Designing a nanobody against a Pseudothermotoga DUF2344 protein

The nanobody in this study came to cover a patch of a DUF2344 domain-containing protein from Pseudothermotoga where helix, strands and loops meet. The patch brings residues from near the start of the chain together with others from much further along, and it mixes aliphatic and aromatic side chains with charged ones.

The target sequence, which may be one domain of the protein: MFAIVRYKKYGLIRFLSAIETSNAIERNLRRSGLPLIMTEGFHQKVKVSYLDPVPTGVINLALYVRIAFKNKVEALNKLKRTSLCGLYPVKLWWTEMNMNRLVTSYEFRLIIPKSSVDISRYDEEKPLEVPEKRKYGLVKDFFHQVSFDFKGDFAVIKYLQPKDKMVHAKYLYESILNRRDGFLLIECTEAFCNERPLSEILEESSWDTEC

The starting nanobody (VHH): DVQLVESGGGLVQAGGSLRLSCAASGFTFSDYIMYWGRQAPGKGREWVSGITPNSDVKAYASSVKGRFTISRDNAKNTLYLQMNNLKPEDTALYYCVKEDTIDDDDDDYIIPIYYWGQGTQVTVSS

In silico complex, binder last:
Amino acid sequence: MFAIVRYKKYGLIRFLSAIETSNAIERNLRRSGLPLIMTEGFHQKVKVSYLDPVPTGVINLALYVRIAFKNKVEALNKLKRTSLCGLYPVKLWWTEMNMNRLVTSYEFRLIIPKSSVDISRYDEEKPLEVPEKRKYGLVKDFFHQVSFDFKGDFAVIKYLQPKDKMVHAKYLYESILNRRDGFLLIECTEAFCNERPLSEILEESSWDTEC
Amino acid sequence: DVQLVESGGGLVQAGGSLRLSCAASGFTFSDYIMYWGRQAPGKGREWVSGITPNSDVKAYASSVKGRFTISRDNAKNTLYLQMNNLKPEDTALYYCVKEDTIDDDDDDYIIPIYYWGQGTQVTVSS
Repeated sequence: MFAIVRYKKYGLIRFLSAIETSNAIERNLRRSGLPLIMTEGFHQKVKVSYLDPVPTGVINLALYVRIAFKNKVEALNKLKRTSLCGLYPVKLWWTEMNMNRLVTSYEFRLIIPKSSVDISRYDEEKPLEVPEKRKYGLVKDFFHQVSFDFKGDFAVIKYLQPKDKMVHAKYLYESILNRRDGFLLIECTEAFCNERPLSEILEESSWDTEC
Repeated sequence: DVQLVESGGGLVQAGGSLRLSCAASGFTFSDYIMYWGRQAPGKGREWVSGITPNSDVKAYASSVKGRFTISRDNAKNTLYLQMNNLKPEDTALYYCVKEDTIDDDDDDYIIPIYYWGQGTQVTVSS
């Protein structure tokens, strides 16, 4: 049977690679004492699957992990007790769902000093070229539903990216950037199945939920 | 009042070493994630390394991994960066950076706030 666990990857841990992150999650799972199903072969690993990785340095508030269990148990609190600071399991759904077959896009937000941007420069019709990945089009082909908000001294820019159109956020923000002051921050906030949040679908279709 | 004072910069030949220090005051140093950042001439600021309050996690930018070592002494409120095998591209103003967080809007959002020091100049000659 399967469960899907939503982790938050934040703080210093956001700088770990996708491989380092998966190793840390496997370590969390193994230390928890849960009845996990292992892969076959010479080096047995916990049987898990992930959604598409985000770039190093991006905070991932929507790090979903599909985990194979021998049987249902109360699992989330055990995962929390053995979790690494900055890699924290927030919610668990007992479900047979294969999220990789359903997810079509990811939601992000960019947080940047208000003084560093001029949003009047934003042009969704501008050509976007990423030759090294053989990706060509317009800004609007790669960054959907772009919205701008202001919170205190920060601009907050929200957008969706289709999983087959994911490119670095620099192709969005470089066109509107006045100057480089301090660090900018990128957060992945949710995965979407067409126009619906994955978390919403999991709430409706799972046969049990742990918070 | 957060105060971050960097020292230990200077001129060094390529392949050489320097050790940067940051004296911190005005907050409980042992509670906070600390970073080193840098800004090369004509470039934007970039992160270099970070360390957790208890030093159990250290992270490095790929350009410095294996050459730089971050450390902290919580009893002395001091952050360190040991820089070995320095290259001309390491030439920059180096900053001590304190990270704090605000839970703005709701529990689903994490917005870090960064406090920057004055910086210490590192110049690597070829």

All structures and binding changes here were computed by a model that scores predicted interfaces, and none was measured. Residues are numbered sequentially along each chain, not by an antibody scheme. A script chose the mutations, and each variant was built on and compared with the current lead. At first this was the starting design, which the model could not place reliably on the target.

G50D, in the binder's CDR2, gave a poorer predicted binder. It put a negatively charged side chain where there had been only a hydrogen, but neither design had a dependable pose, so no contact explained the decline.

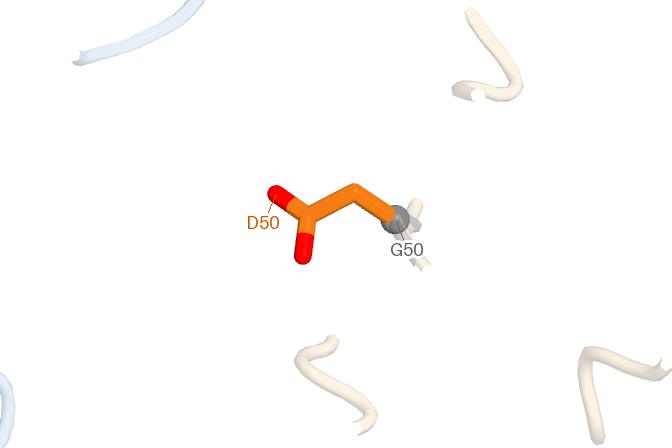
G50D with the old binder laid onto the new pose and no target residue near enough to draw; close-ups show old side chains in gray, new ones in orange and target residues in blue. Dashes in these pictures mark polar contacts in a single prediction; some don't hold up in repeat predictions, and the text doesn't count them.

E99D, in CDR3, left computed binding about the same and was not kept. The side chain retained its charge and lost one methylene group, and the binder's placement remained uncertain.

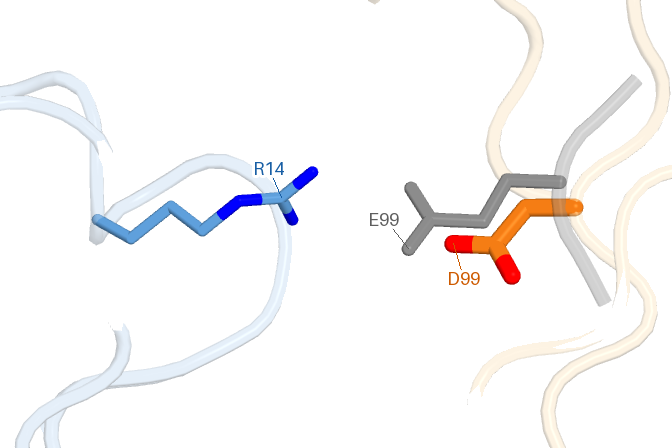
E99D with target R14.

T52S+Y109H+I110P, spanning CDR2 and CDR3, was predicted to be tolerated, without a gain. This variant did settle into a pose: binder S52 grazed target L12, binder H109 rested against target L61, and P110 found no consistent partner. The starting design remained the current lead.

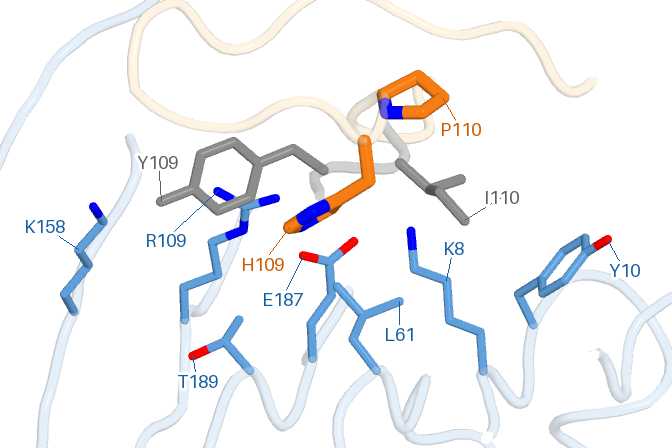
Y109H and I110P with target residues including Y10, L61, R109 and E187.

D104L+D107S+I110F, all in CDR3, made no real difference to the score. Removing two negative charges and adding an aromatic ring produced no reliable pose, and the mutations were dropped.

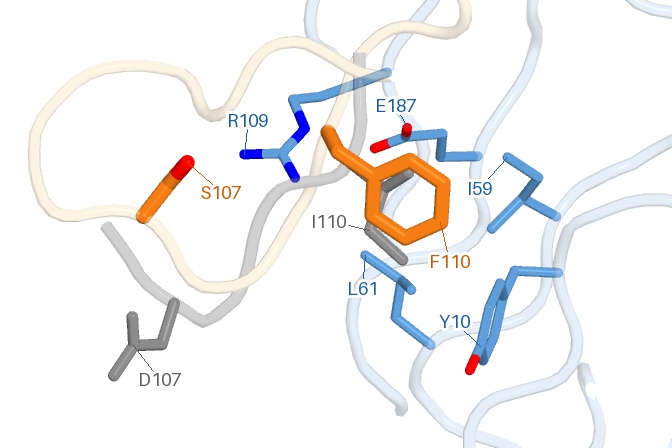
I110F and D107S with target Y10, I59, L61, R109 and E187.

I33T+Y35I+Y114W was favored by the calculation and became the current lead. The binder now had a defined pose. In CDR1, T33 lightly touched target L12 and I35 brushed target F183, while W114 in CDR3 packed against target F183 and L184. A broad indole ring suits such nonpolar neighbors, and the smaller residue at 35 may have made room for F183, although the three effects could not be separated.

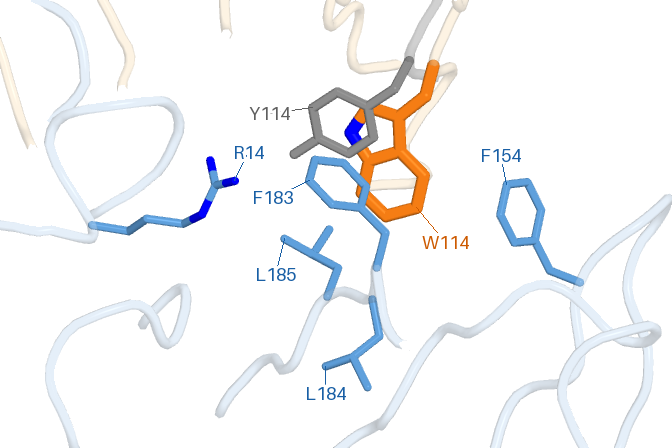
Y114W with target R14, F154, F183, L184 and L185.

With V57Y+Y109W+W114I, computed binding went down sharply. In the current lead, V57 of CDR2 lay against target L12 and I13, binder Y109 against target R109 and I111, and binder W114 against target F183 and L184. The variant could no longer be placed reliably. Crowding at the two enlarged positions or loss of the ring at 114 could have been responsible.

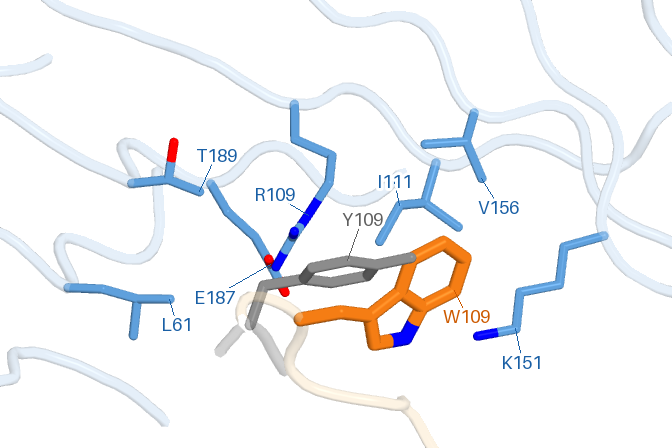
Binder Y109W with target residues including L61, R109, I111 and E187.

V57I+D107F+I110P was a far better predicted binder and took over as the current lead. Binder I57 kept valine's contacts with target L12 and I13 and also reached L84. In CDR3, D107 had formed a salt bridge with target K151 and a backbone hydrogen bond to target R109, whereas F107 packed against target I111 and E187. Binder P110 still met target Y10, but gave up isoleucine's contact with target I59 and its backbone hydrogen bond to target E187.

The pose shifted as well. Binder framework residue R45 gained a backbone-to-backbone hydrogen bond with target R180 and contact with G182, and binder V97 met target F183. Binder D104 and I111 left target K151, and binder Y109 left target R109. The phenyl ring may have buried more nonpolar surface while proline stiffened the loop, but the gain belonged to the three mutations together.

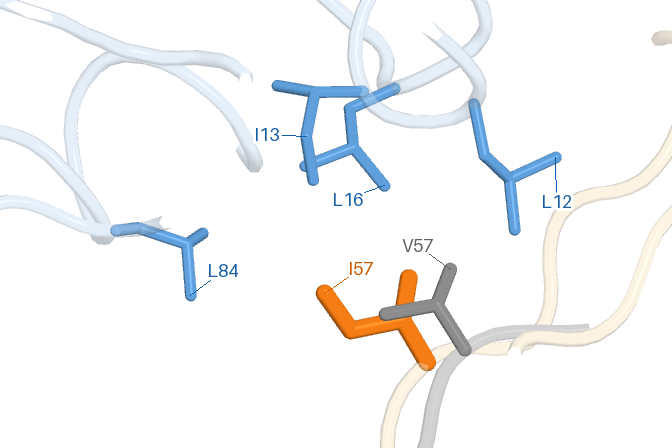
V57I with target L12, I13, L16 and L84.

G50N+F107L+W114Q was predicted to be severely damaging. No dependable pose survived. Binder G50 had only grazed target L12, but F107 had covered target I111 and E187, and W114 had covered target F183 and L185. Exchanging those two rings for a smaller leucine and a polar glutamine plausibly weakened both patches.

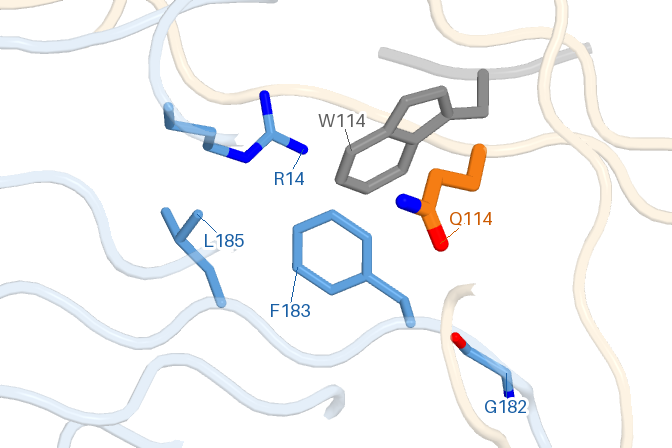
W114Q with target R14, G182, F183 and L185.

Y109I was inferior by the score. In the current lead, this CDR3 tyrosine packed against target Y10, I59, L61 and E187 and hydrogen-bonded to E187. Isoleucine kept the first three partners but lost E187. Nearby, binder D108 lost its backbone hydrogen bond to target K8 and binder P110 left target Y10, and new contacts with target K151 and L185 did not compensate. The site appeared to prefer a side chain offering both nonpolar surface and a hydrogen-bond donor.

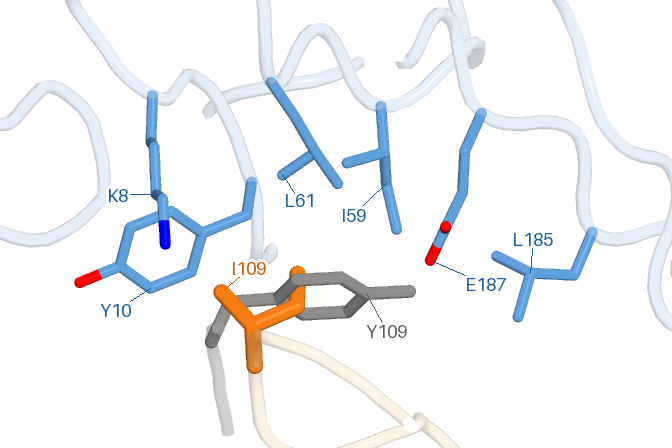
Y109I with target K8, Y10, I59, L61, L185 and E187.

I35L+G50W+Y109M was strongly disfavored by the calculation. It reshaped the CDR1 residue lying on target F183, put a very large side chain at a position close to target L12, and removed the hydroxyl available to target E187. Without a reliable pose for the variant, the harm could not be traced to any one change.

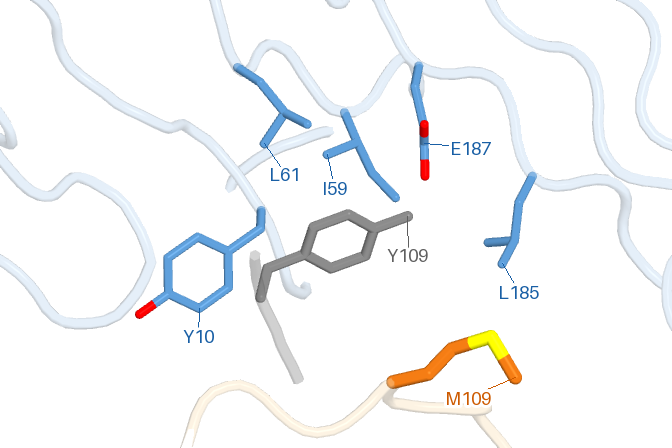
Y109M, with the variant laid onto the earlier design's pose, among target Y10, I59, L61, L185 and E187.

G50N alone lowered computed binding. Where glycine had just reached target L12, asparagine packed against target F15. However, binder I57 traded target I13 and L84 for L16, and binder R45 lost its backbone hydrogen bond with target R180. A side chain here may have nudged the binder out of its seat, a reading consistent with the poorer scores of the earlier variants that replaced G50.

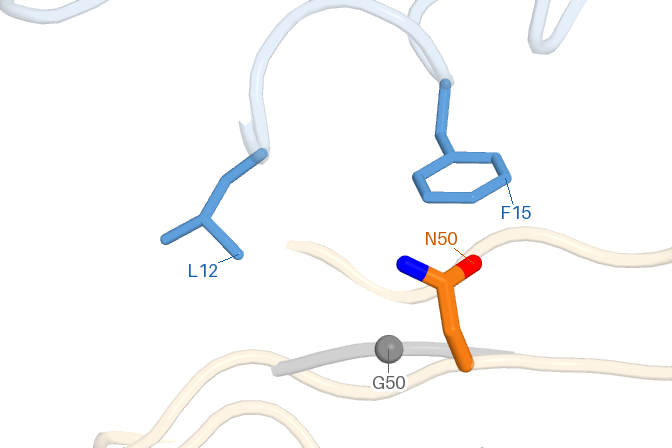
G50N with target L12 and F15.

V97R, at the base of CDR3, made a much poorer predicted binder. Valine had rested on target F183, whereas arginine found no stable partner. Binder I35 also lost F183, and binder R45 lost its hold on target R180 and G182. A long, charged side chain probably fitted badly beside the phenyl ring and disturbed the packing around that target loop.

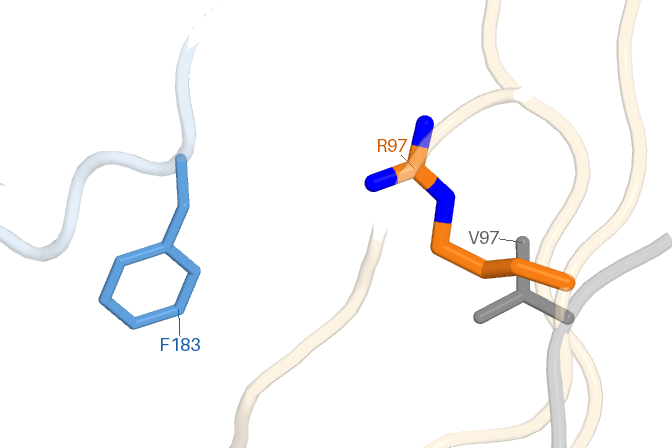
V97R with target F183.

G50Y+I51P+Y109E scored far below the current lead. The model could not settle on a pose. Binder G50 and I51 had both skimmed target L12, and a bulky ring followed by proline may have distorted CDR2. Glutamate at 109 would also have brought a negative charge toward target E187, the tyrosine's hydrogen-bond partner.

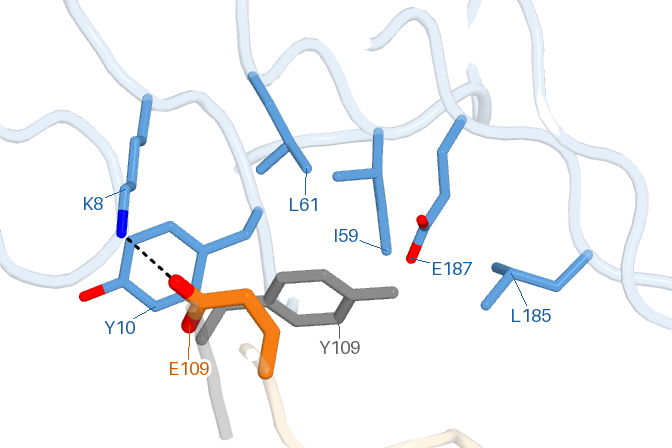
Y109E with target K8, Y10, I59, L61, L185 and E187.

T52S+D105E+Y109H was predicted to be tolerated, scoring about level with the current lead, and was not carried forward. Binder residue 52 still grazed target L12, and neither acid at 105 held a steady contact. Binder H109 lost the packing against target Y10 and I59, but kept L61 and hydrogen-bonded to target E187 and R109, while binder P112 picked up target I59. As a ring able to donate a hydrogen bond, histidine seemed to cover part of tyrosine's role.

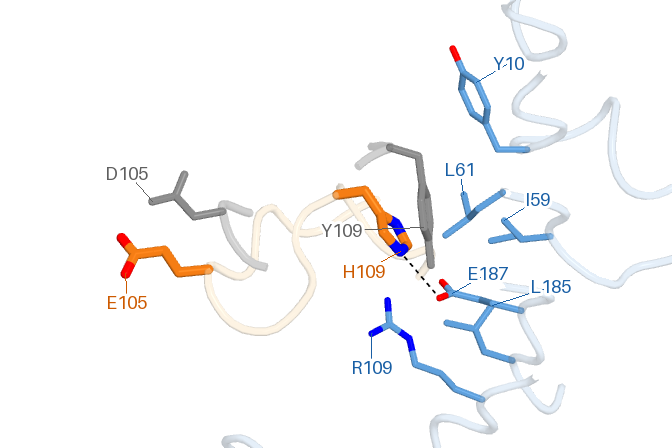
Binder Y109H and D105E with target Y10, I59, L61, R109, L185 and E187.

T52S alone raised computed binding, and this variant became the current lead. The contacts did not explain why: serine touched target L12 as lightly as threonine had, while binder I57 lost target L84 and binder V97 lost target F183. The result suggested that the accompanying mutations had offset serine's benefit in the preceding variant.

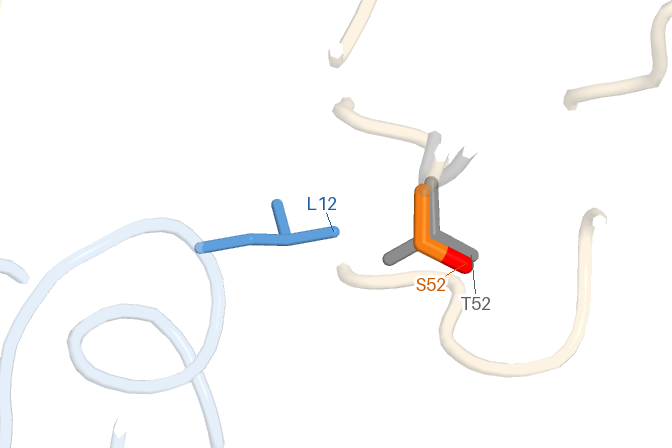
T52S with target L12.

I51N+S52Y+Y109R was markedly inferior by the score. Binder N51, like isoleucine, only brushed target L12, but Y52 packed against target L12 and I13 and hydrogen-bonded to their backbone. Binder R109 formed a salt bridge with target E187, yet lost Y10 and I59 and sat near the like charge of the target's own R109. Binder I57, A59 and P110 lost target L12, F15 and Y10, respectively. Lost packing and charge repulsion probably outweighed the new polar bonds.

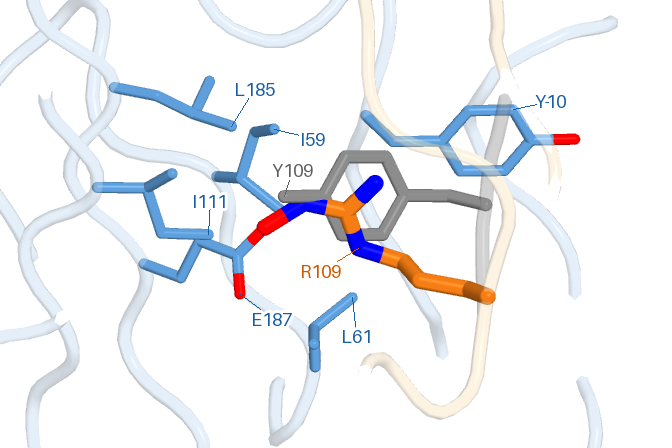
Binder Y109R with target Y10, I59, L61, I111, L185 and E187.

The best design overall carried I33T+Y35I+T52S+V57I+D107F+I110P+Y114W. It was a far better predicted binder than the start, with a confidently modelled interface.

Its sequence: DVQLVESGGGLVQAGGSLRLSCAASGFTFSDYTMIWGRQAPGKGREWVSGISPNSDIKAYASSVKGRFTISRDNAKNTLYLQMNNLKPEDTALYYCVKEDTIDDDDFDYPIPIWYWGQGTQVTVSS

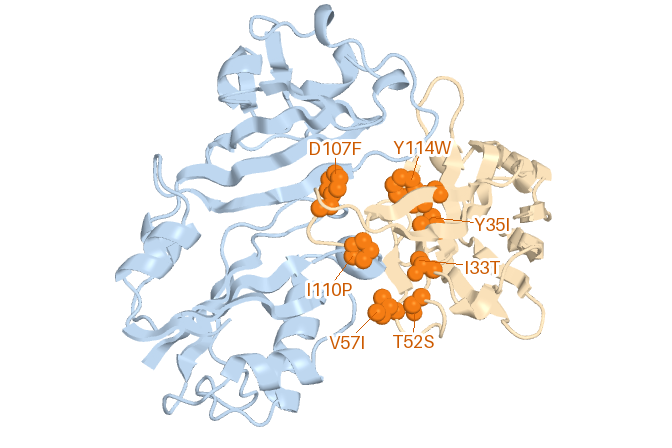
The final complex, with the target in pale blue, the binder in pale orange and side chains that differ from the start as orange spheres.

Taken together, the predictions favored nonpolar packing on three neighboring parts of this target. Around target F183 and L185, the binder used aliphatic I35, P112 and the large rings of W47, W114 and W116. On the helical side, binder T33, I57 and A59 covered target L12, I13 and F15 with modest side chains. Across target Y10, I59, L61, I111 and E187, CDR3 supplied aromatic F107, P110 and, at 109, a ring able to hydrogen-bond to E187. Polar contacts completed the modelled interface: backbone hydrogen bonds from binder R45 and D108 to target R180 and K8, and salt bridges from binder K65 and E99 to target E20 and R14.

The calculation also preferred small binder residues at several positions: glycine at 50, serine at 52 and valine over arginine at 97. It disfavored every variant that gave position 50 a side chain, replaced W114 or F107, or put a charged or nonaromatic residue at 109, although many of those changes were seen only in combination. New hydrogen bonds and salt bridges brought no predicted advantage when they came at the cost of this packing.